The target is the bacterial pilus assembly protein HicB.

Target sequence: MDRYIYVAIFTKENDAYNITFPDLPGCYTYGATIEEAYNMAKEALELHLYGMEEDGDEIPVPIAAESIKINDKNSFTTLIEAYMPLVRSQMLNKAVKKTLTIPKWLNDLAEEHNINFSQLLQDSLKNYLGVYDYKK

Starting binder: MKLKLKKGEELSKEEKEEMIEIILEMYLRLKGPEMPFYEFYKRVEEEFKGFSPKFIKKMRYRALRLAVLRERRR

In silico complex, binder last:
Amino acid sequence: MDRYIYVAIFTKENDAYNITFPDLPGCYTYGATIEEAYNMAKEALELHLYGMEEDGDEIPVPIAAESIKINDKNSFTTLIEAYMPLVRSQMLNKAVKKTLTIPKWLNDLAEEHNINFSQLLQDSLKNYLGVYDYKK
Amino acid sequence: MKLKLKKGEELSKEEKEEMIEIILEMYLRLKGPEMPFYEFYKRVEEEFKGFSPKFIKKMRYRALRLAVLRERRR
Repeated sequence: MDRYIYVAIFTKENDAYNITFPDLPGCYTYGATIEEAYNMAKEALELHLYGMEEDGDEIPVPIAAESIKINDKNSFTTLIEAYMPLVRSQMLNKAVKKTLTIPKWLNDLAEEHNINFSQLLQDSLKNYLGVYDYKK
Repeated sequence: MKLKLKKGEELSKEEKEEMIEIILEMYLRLKGPEMPFYEFYKRVEEEFKGFSPKFIKKMRYRALRLAVLRERRR
């Protein structure tokens, strides 16, 4: 199975968001802001599922999102997606070489500023593709 | 039982497993009915300040996964 969607419960307490997944005991995290909390929820889900895959565990069927009842004013739910082929590929972290050419004036300027071409390219690709790197 | 501080990516497999066990023990001692995760996460970050935040998070997630495995094997 390559794509999973689970409900996460966000509970705001003490200036932070605590995050749990009703279907996945032990899949817990927190974030200080809503943006951080969302990113942490995605990270936690992806890592938890990766661990389950490595252990050969049966991955539970998600409960219907509308059946979850929240009785706490400080809590809400959202759906979190995990795309496992990307996670598995990132865990392998295999490097490939790319041979590129750039204008000499640009290369010389970048070298004067001690630019790490590989790192800059990777950062740009991650931003463009909207992906997160768990190995770093 | 405290690990000597290293940069996170230089720990051996055995040292990583030890760190995971320490974090698991912290989880089991600190969890409570209302807010175990926030307090637990703060304590883990304080205990392992010499490591990068990303590495600490990675080890923390592995510790929680281990807790689930141990409960299922009872």

Every structure and binding effect described here is a computed prediction, and none has been measured.

Problem. The starting binder, our first baseline, has no reliably modelled position on the target, so none of its residues has known contacts. True or false: the E34M/K54R/L64K/L69I variant is predicted to outperform it.

Solution. False, it is predicted to underperform. These substitutions, one in a loop and three in binder helix 3, leave the placement uncertain, so contacts offer no explanation.

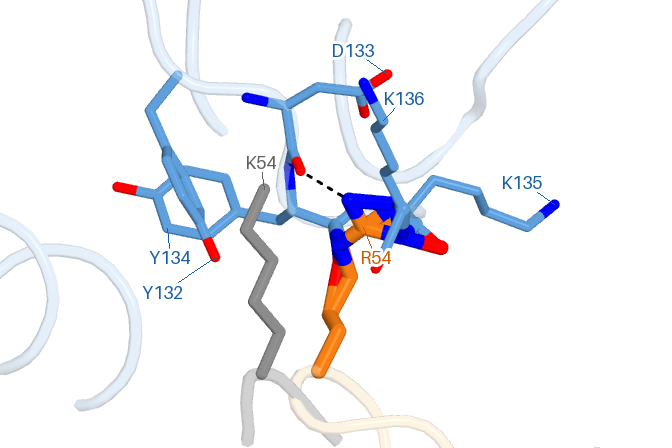
K54R near target Tyr132 to Lys136, with the old side chain gray, the new one orange and target residues blue. Each close-up shows one of several predicted models, with close polar atoms joined by dashes; a bond that most other predictions lack is treated as absent in the text.

Problem. Consider K58E/R65F, replacing two positive side chains in helix 3. Does it raise, lower or preserve predicted binding?

Solution. It lowers it. An acid and an aromatic ring arrive together, with no dependable structure to separate their effects.

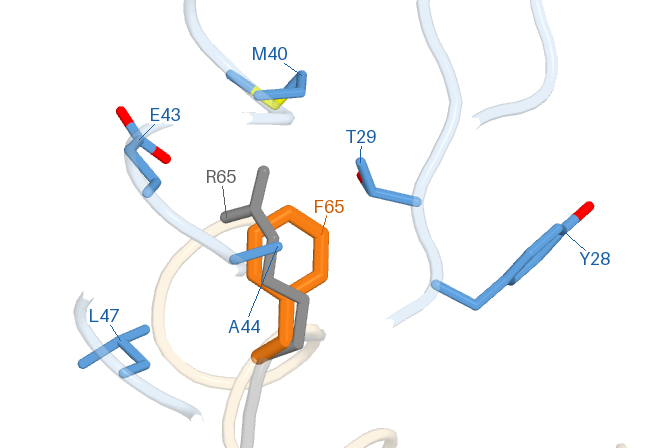
R65F with target Tyr28, Glu43 and Leu47, the old binder overlaid on the new pose.

Problem. Quick sanity check on F37P/E45A/R60K/R72H, spread over helices 2 and 3: predicted gain, loss or wash?

Solution. Loss. Proline may disturb helix 2, but the complex is too uncertain to confirm that.

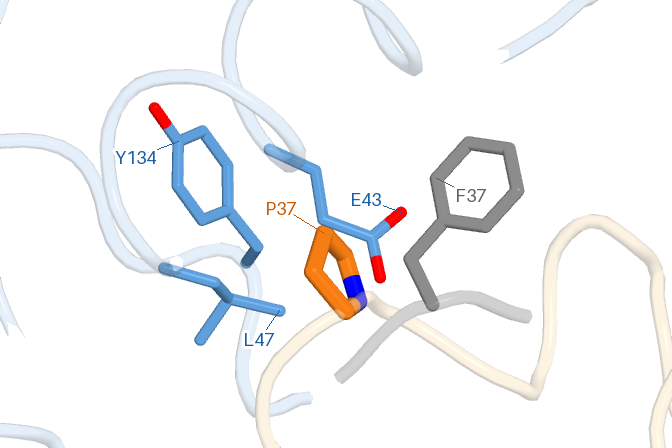
F37P with target Glu43, Leu47 and Tyr134, the old binder overlaid on the new pose.

Problem. If we swap in K58M/L64N/R72K, all in helix 3, is the binder expected to hold the target any differently?

Solution. Not really. The placement stays unresolved, and the baseline stands.

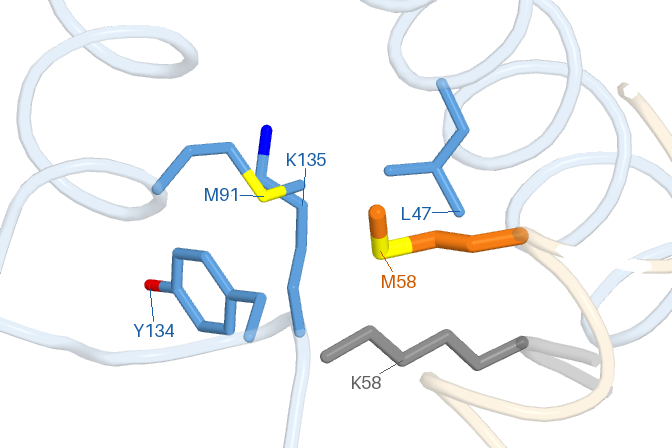
K58M with target Leu47, Met91 and Tyr134.

Problem. True or false: E34K/R65Y/L69F/R72E, which adds two aromatic rings to helix 3, is predicted to beat the baseline.

Solution. False, it falls short. Again, no trustworthy interface emerges.

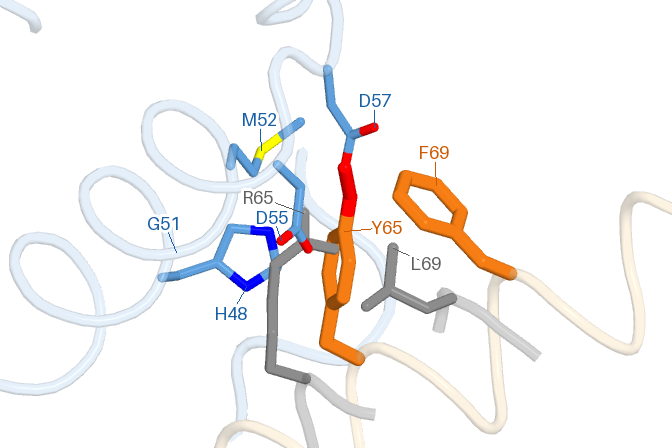
R65Y and L69F with target His48, Met52, Asp55 and Asp57.

Problem. Consider L64H/V68I, about a turn apart on helix 3. Does predicted binding rise, fall or hold?

Solution. It falls, and without a settled position the cause is unclear.

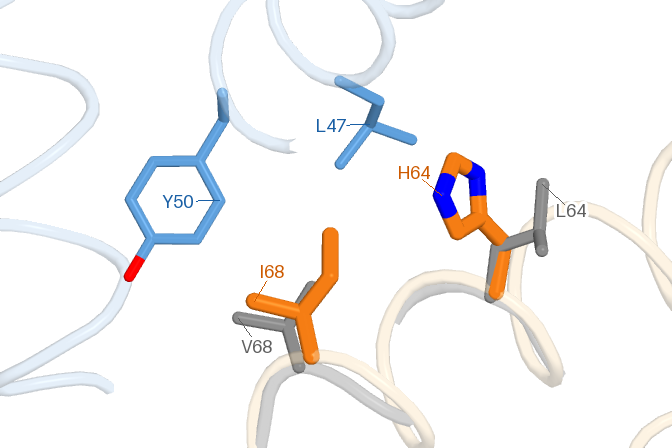
L64H and V68I with target Leu47 and Tyr50, the old binder overlaid on the new pose.

Problem. Y41F/R72S removes a hydroxyl from helix 2 and a charge from the end of helix 3. Predicted gain, loss or wash?

Solution. Wash, so it is not kept. The model does now place the binder, with its Phe41 against the target's strand at Tyr28, Thr29 and Tyr30, while binder Ser72 makes no lasting contact.

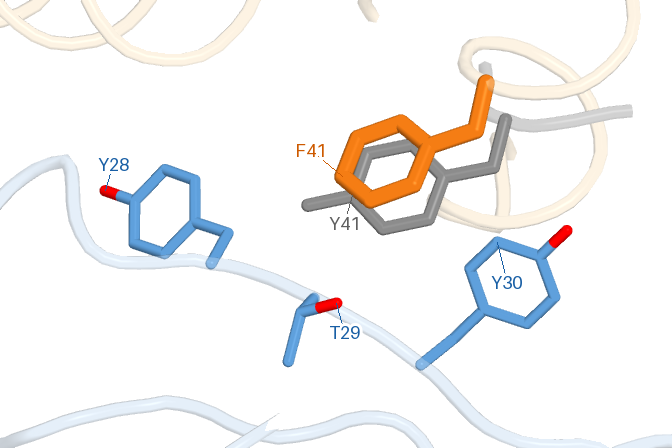
Y41F with target Tyr28, Thr29 and Tyr30.

Problem. If we swap E34A/L64R into the starting binder, does its predicted hold change?

Solution. Yes, it weakens. This variant cannot be placed reliably, so the reason is unknown.

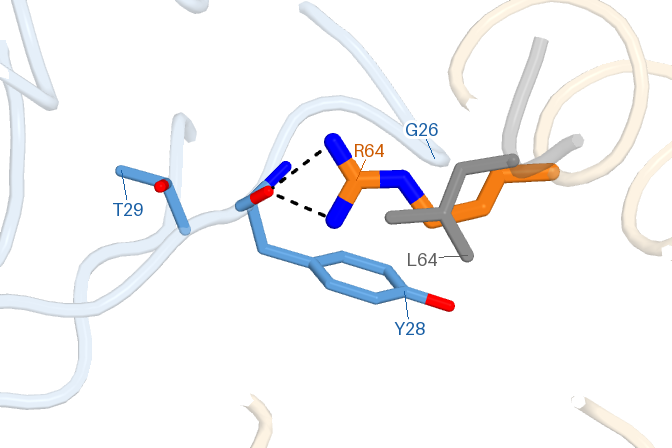
L64R with target Gly26, Tyr28 and Thr29.

Problem. True or false: F37Y/Y41E/R65A/R72S, altering two aromatics in helix 2 and two arginines in helix 3, should bind better in the model.

Solution. False, it does worse. Ser72 recurs without a settled placement, so it is evidently not enough to provide one.

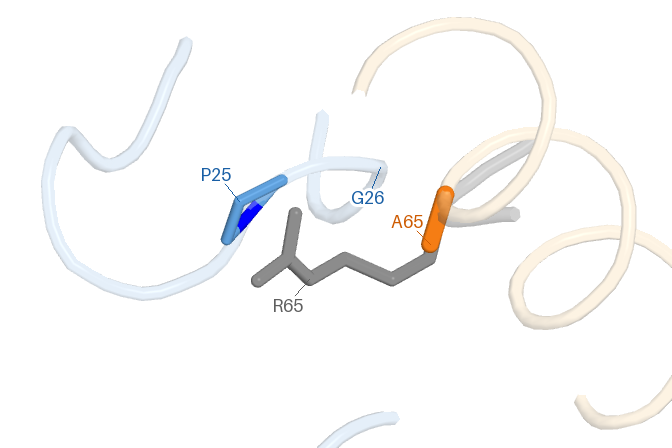
R65A with target Pro25 and Gly26, the old binder overlaid on the new pose.

Problem. Consider K54L/K58Y, replacing two helix 3 lysines whose partners are unknown. Does it raise, lower or preserve predicted binding?

Solution. It raises it greatly and becomes the baseline. Binder Leu54 rests against target Leu47, Gln90, Met91 and Tyr134, while binder Tyr58 covers target Leu47, Tyr50, Gly51 and Met91. A turn apart, the two face the same largely nonpolar patch, which probably suits them better than charged lysines. The credit belongs to the pair.

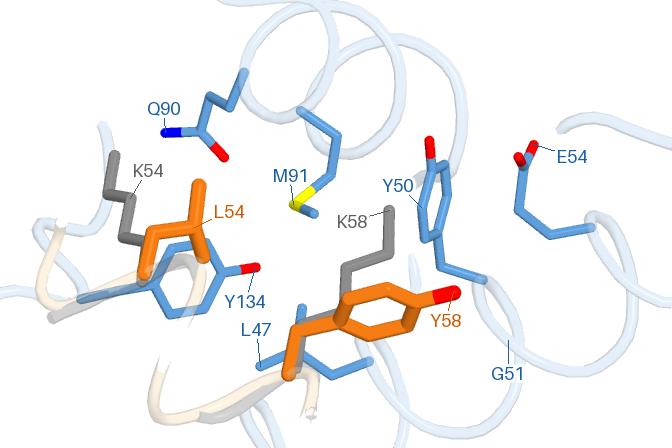
K54L and K58Y with target Leu47, Tyr50, Gly51 and Met91, the old binder overlaid on the new pose.

Problem. Binder Tyr41 hydrogen-bonds to target Thr29 and touches Met40, and binder Pro53 meets target Lys135. Binder Tyr61 hydrogen-bonds to target Glu43 and lies against it, Ala44 and Leu47. Is Y41F/P53L/Y61Q a predicted gain, loss or wash?

Solution. Gain, and all three carry forward. Binder Phe41 sits on target Thr29 and Tyr30, Leu53 keeps target Lys135, and Gln61 retains only target Leu47. Binder Leu64 reaches target Tyr28, although other contacts go, including a salt bridge from binder Arg60 to target Glu43. Better seating of nonpolar groups may outweigh the lost polar bonds, but no substitution is isolated.

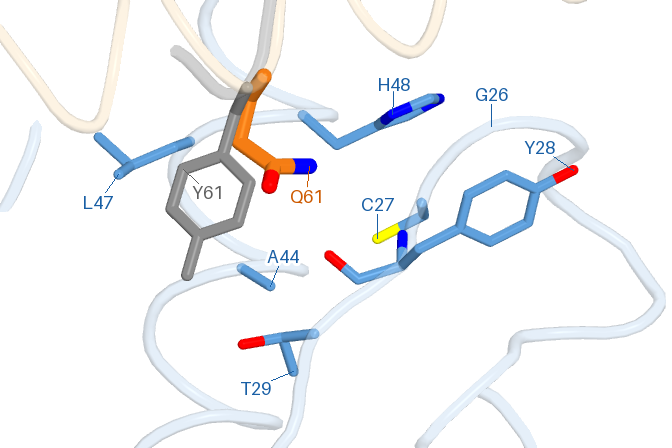
Y61Q with target Tyr28, Ala44 and Leu47.

Problem. Binder Glu9, in a loop, has no regular partner, while Tyr38 and Leu64 lean on target Tyr30 and Tyr28 respectively. With E9A/Y38Q/L64R, does the predicted hold change?

Solution. Yes, it loosens. Binder Gln38 and Arg64 keep those partners, and Ala9 has none. Binder Gln61 trades target Leu47 for a hydrogen bond to the Ala44 backbone, while binder Phe37 and Val68 leave target Tyr30 and Gly26. The thinner packing may explain the decline.

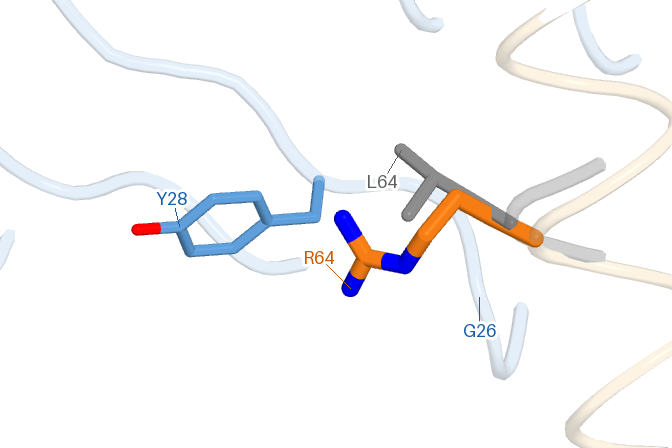
L64R with target Gly26 and Tyr28.

Problem. Binder Leu54 contacts target Leu47, Gln90 and Met91, and binder Arg62 forms a salt bridge with target Asp55. True or false: L54A/R62A is predicted to outperform the baseline.

Solution. False, it does far worse. The binder shifts, its Ala54 meeting target Tyr134 and making a backbone hydrogen bond with Lys136, while its Ala62 loses touch. Removing a hydrophobic anchor and a charge pair together probably costs more than the new contacts repay.

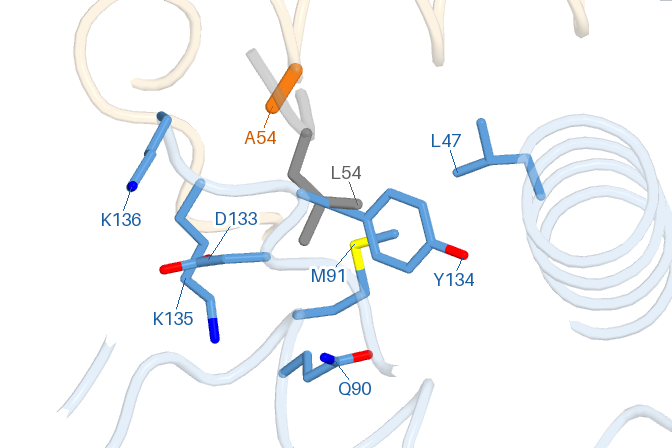
L54A with target Leu47, Met91, Tyr134 and Lys136.

Problem. Consider E9M/Y38K/K57N/V68W. Binder Glu9 is free, Tyr38 touches target Tyr30, Lys57 pairs with target Glu43, and Val68 meets target Pro25, Gly26 and Tyr28. Does predicted binding rise, fall or hold?

Solution. It rises, giving a new baseline. Binder Met9 grazes target Met91, Lys38 stays on target Tyr30, Asn57 hydrogen-bonds to target Glu43, and Trp68 lies over target Pro25 and Gly26. Binder Phe41 adds target Met40 and Gln61 bonds to the target's Tyr28 backbone, though binder Arg65 loses its bridge to target Asp55. A broad ring plausibly suits the proline-glycine loop, but any of the four could contribute.

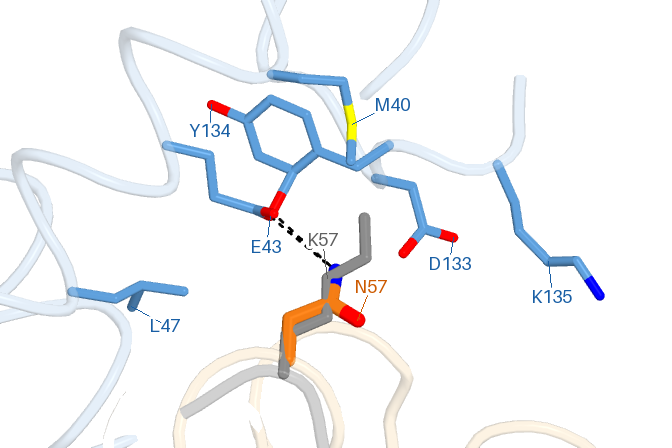
K57N with target Met40, Glu43 and Leu47.

Problem. Binder Arg65 lies along target His48 and Met52 and pairs with Asp57, while binder Leu69 has no steady partner. Is R65K/L69R a predicted gain, loss or wash?

Solution. Loss, despite extra salt bridges. Binder Lys65 pairs with target Asp55 and Asp57, as does Arg69 with target Asp57. But the contact with target Met52 disappears, along with Phe41's on target Met40 and Gln61's backbone bond. Surface charge pairs compete with water and may not compensate.

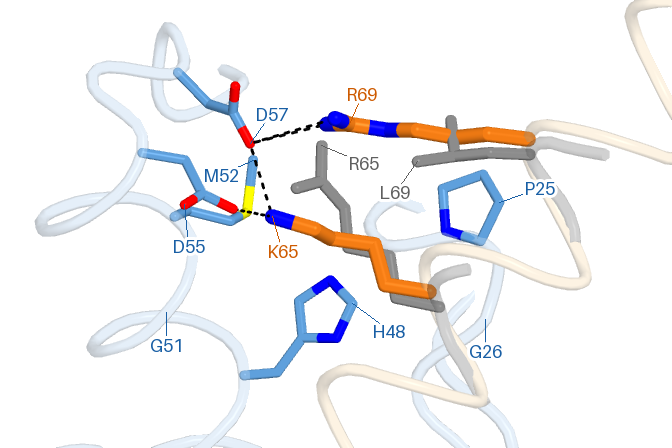
R65K and L69R with target His48, Met52, Asp55 and Asp57.

Problem. Binder Phe41 touches target Thr29, Tyr30 and Met40, and Leu53 touches target Asp133 and Tyr134. Binder Tyr58 covers the patch around target Leu47, and Leu64 meets target Tyr28. Does F41W/L53Q/Y58T/L64A change the predicted hold?

Solution. Yes, it weakens sharply. Binder Trp41 misses target Met40, Thr58 keeps only target Tyr50 and Met91, and Gln53 and Ala64 merely brush the target. Both binder positions 54 and 58 lose target Leu47, suggesting that the central patch is left poorly covered.

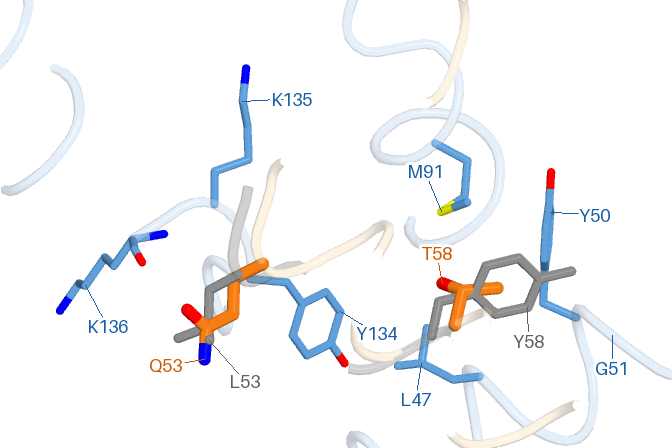
Y58T and L53Q with target Leu47, Tyr50, Met91 and Lys136.

Problem. Binder Pro33 grazes target Asn14, Phe41 and Leu54 occupy their patches, and Arg62 contacts target Gly51 and Asp55. True or false: P33F/F41Q/L54A/R62H is predicted to beat the baseline.

Solution. False, it trails badly and docks differently. Binder Ala54 now meets target Thr29, Gln41 bonds to the target's Gly26 backbone, His62 skims target Met40, and Phe33 has no stable contact. Changing positions 54 and 62 together again accompanies movement, suggesting that they help fix the orientation.

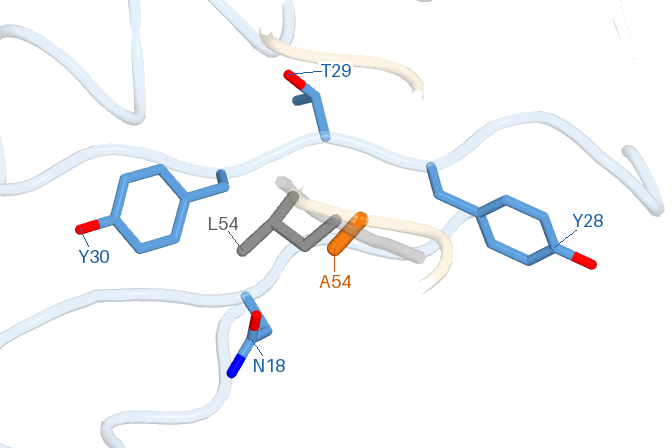
L54A with target Tyr28, Thr29 and Tyr30, the old binder overlaid on the new pose.

Problem. Consider F37V/F41Y/L64E. Binder Phe37, Phe41 and Leu64 together cover target Tyr28, Thr29, Tyr30 and Met40. Does it raise, lower or preserve predicted binding?

Solution. It lowers it greatly. Binder Val37 keeps only target Tyr30, Tyr41 leaves the strand to lie on target Met40 and Lys135, and Glu64 disengages. Binder Arg65 also loses target Met52 and Asp57. Smaller or more polar side chains probably fit this aromatic surface less well.

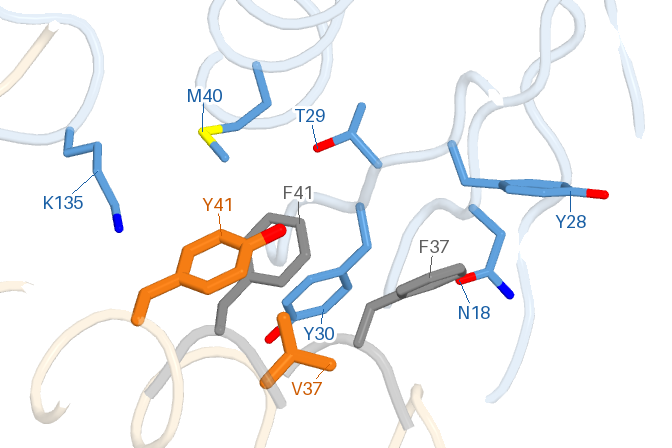
F41Y and F37V with target Tyr28, Tyr30, Met40 and Lys135.

The best design overall carries E9M/Y38K/Y41F/P53L/K54L/K57N/Y58Y-free substitutions as follows: K54L/K58Y, then Y41F/P53L/Y61Q, then E9M/Y38K/K57N/V68W. It has a confidently modelled interface and is predicted to bind far better than the start.

Final binder: MKLKLKKGMELSKEEKEEMIEIILEMYLRLKGPEMPFKEFFKRVEEEFKGFSLLFINYMRQRALRLAWLRERRR

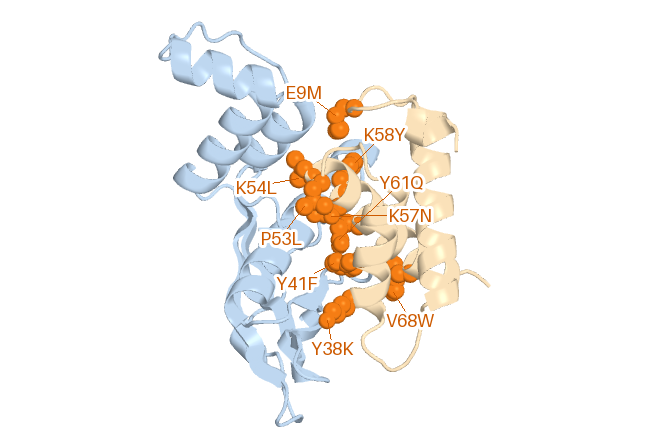
The final complex, with the target pale blue, the binder pale orange and side chains that differ from the start as orange spheres.

The predictions favor, above all, leucine and tyrosine at binder positions 54 and 58, covering the patch around target Leu47 and Met91. Binder Phe37, Phe41 and Leu64 supply nonpolar packing around target Tyr28 to Tyr30, flanked by binder Lys38, while binder Trp68 covers the target's Pro25 and Gly26, and Leu53 its Asp133 and Tyr134.

Among polar groups, they favor binder Asn57 and Gln61 hydrogen-bonding to target Glu43 and the Tyr28 backbone, and binder Arg62 and Arg65 pairing with target Asp55 and Asp57. They disfavor shrinking the hydrophobic anchors, putting charge at binder position 64, or trading packing for salt bridges. Since the substitutions came in groups, these preferences are firmer for combinations than for any single residue.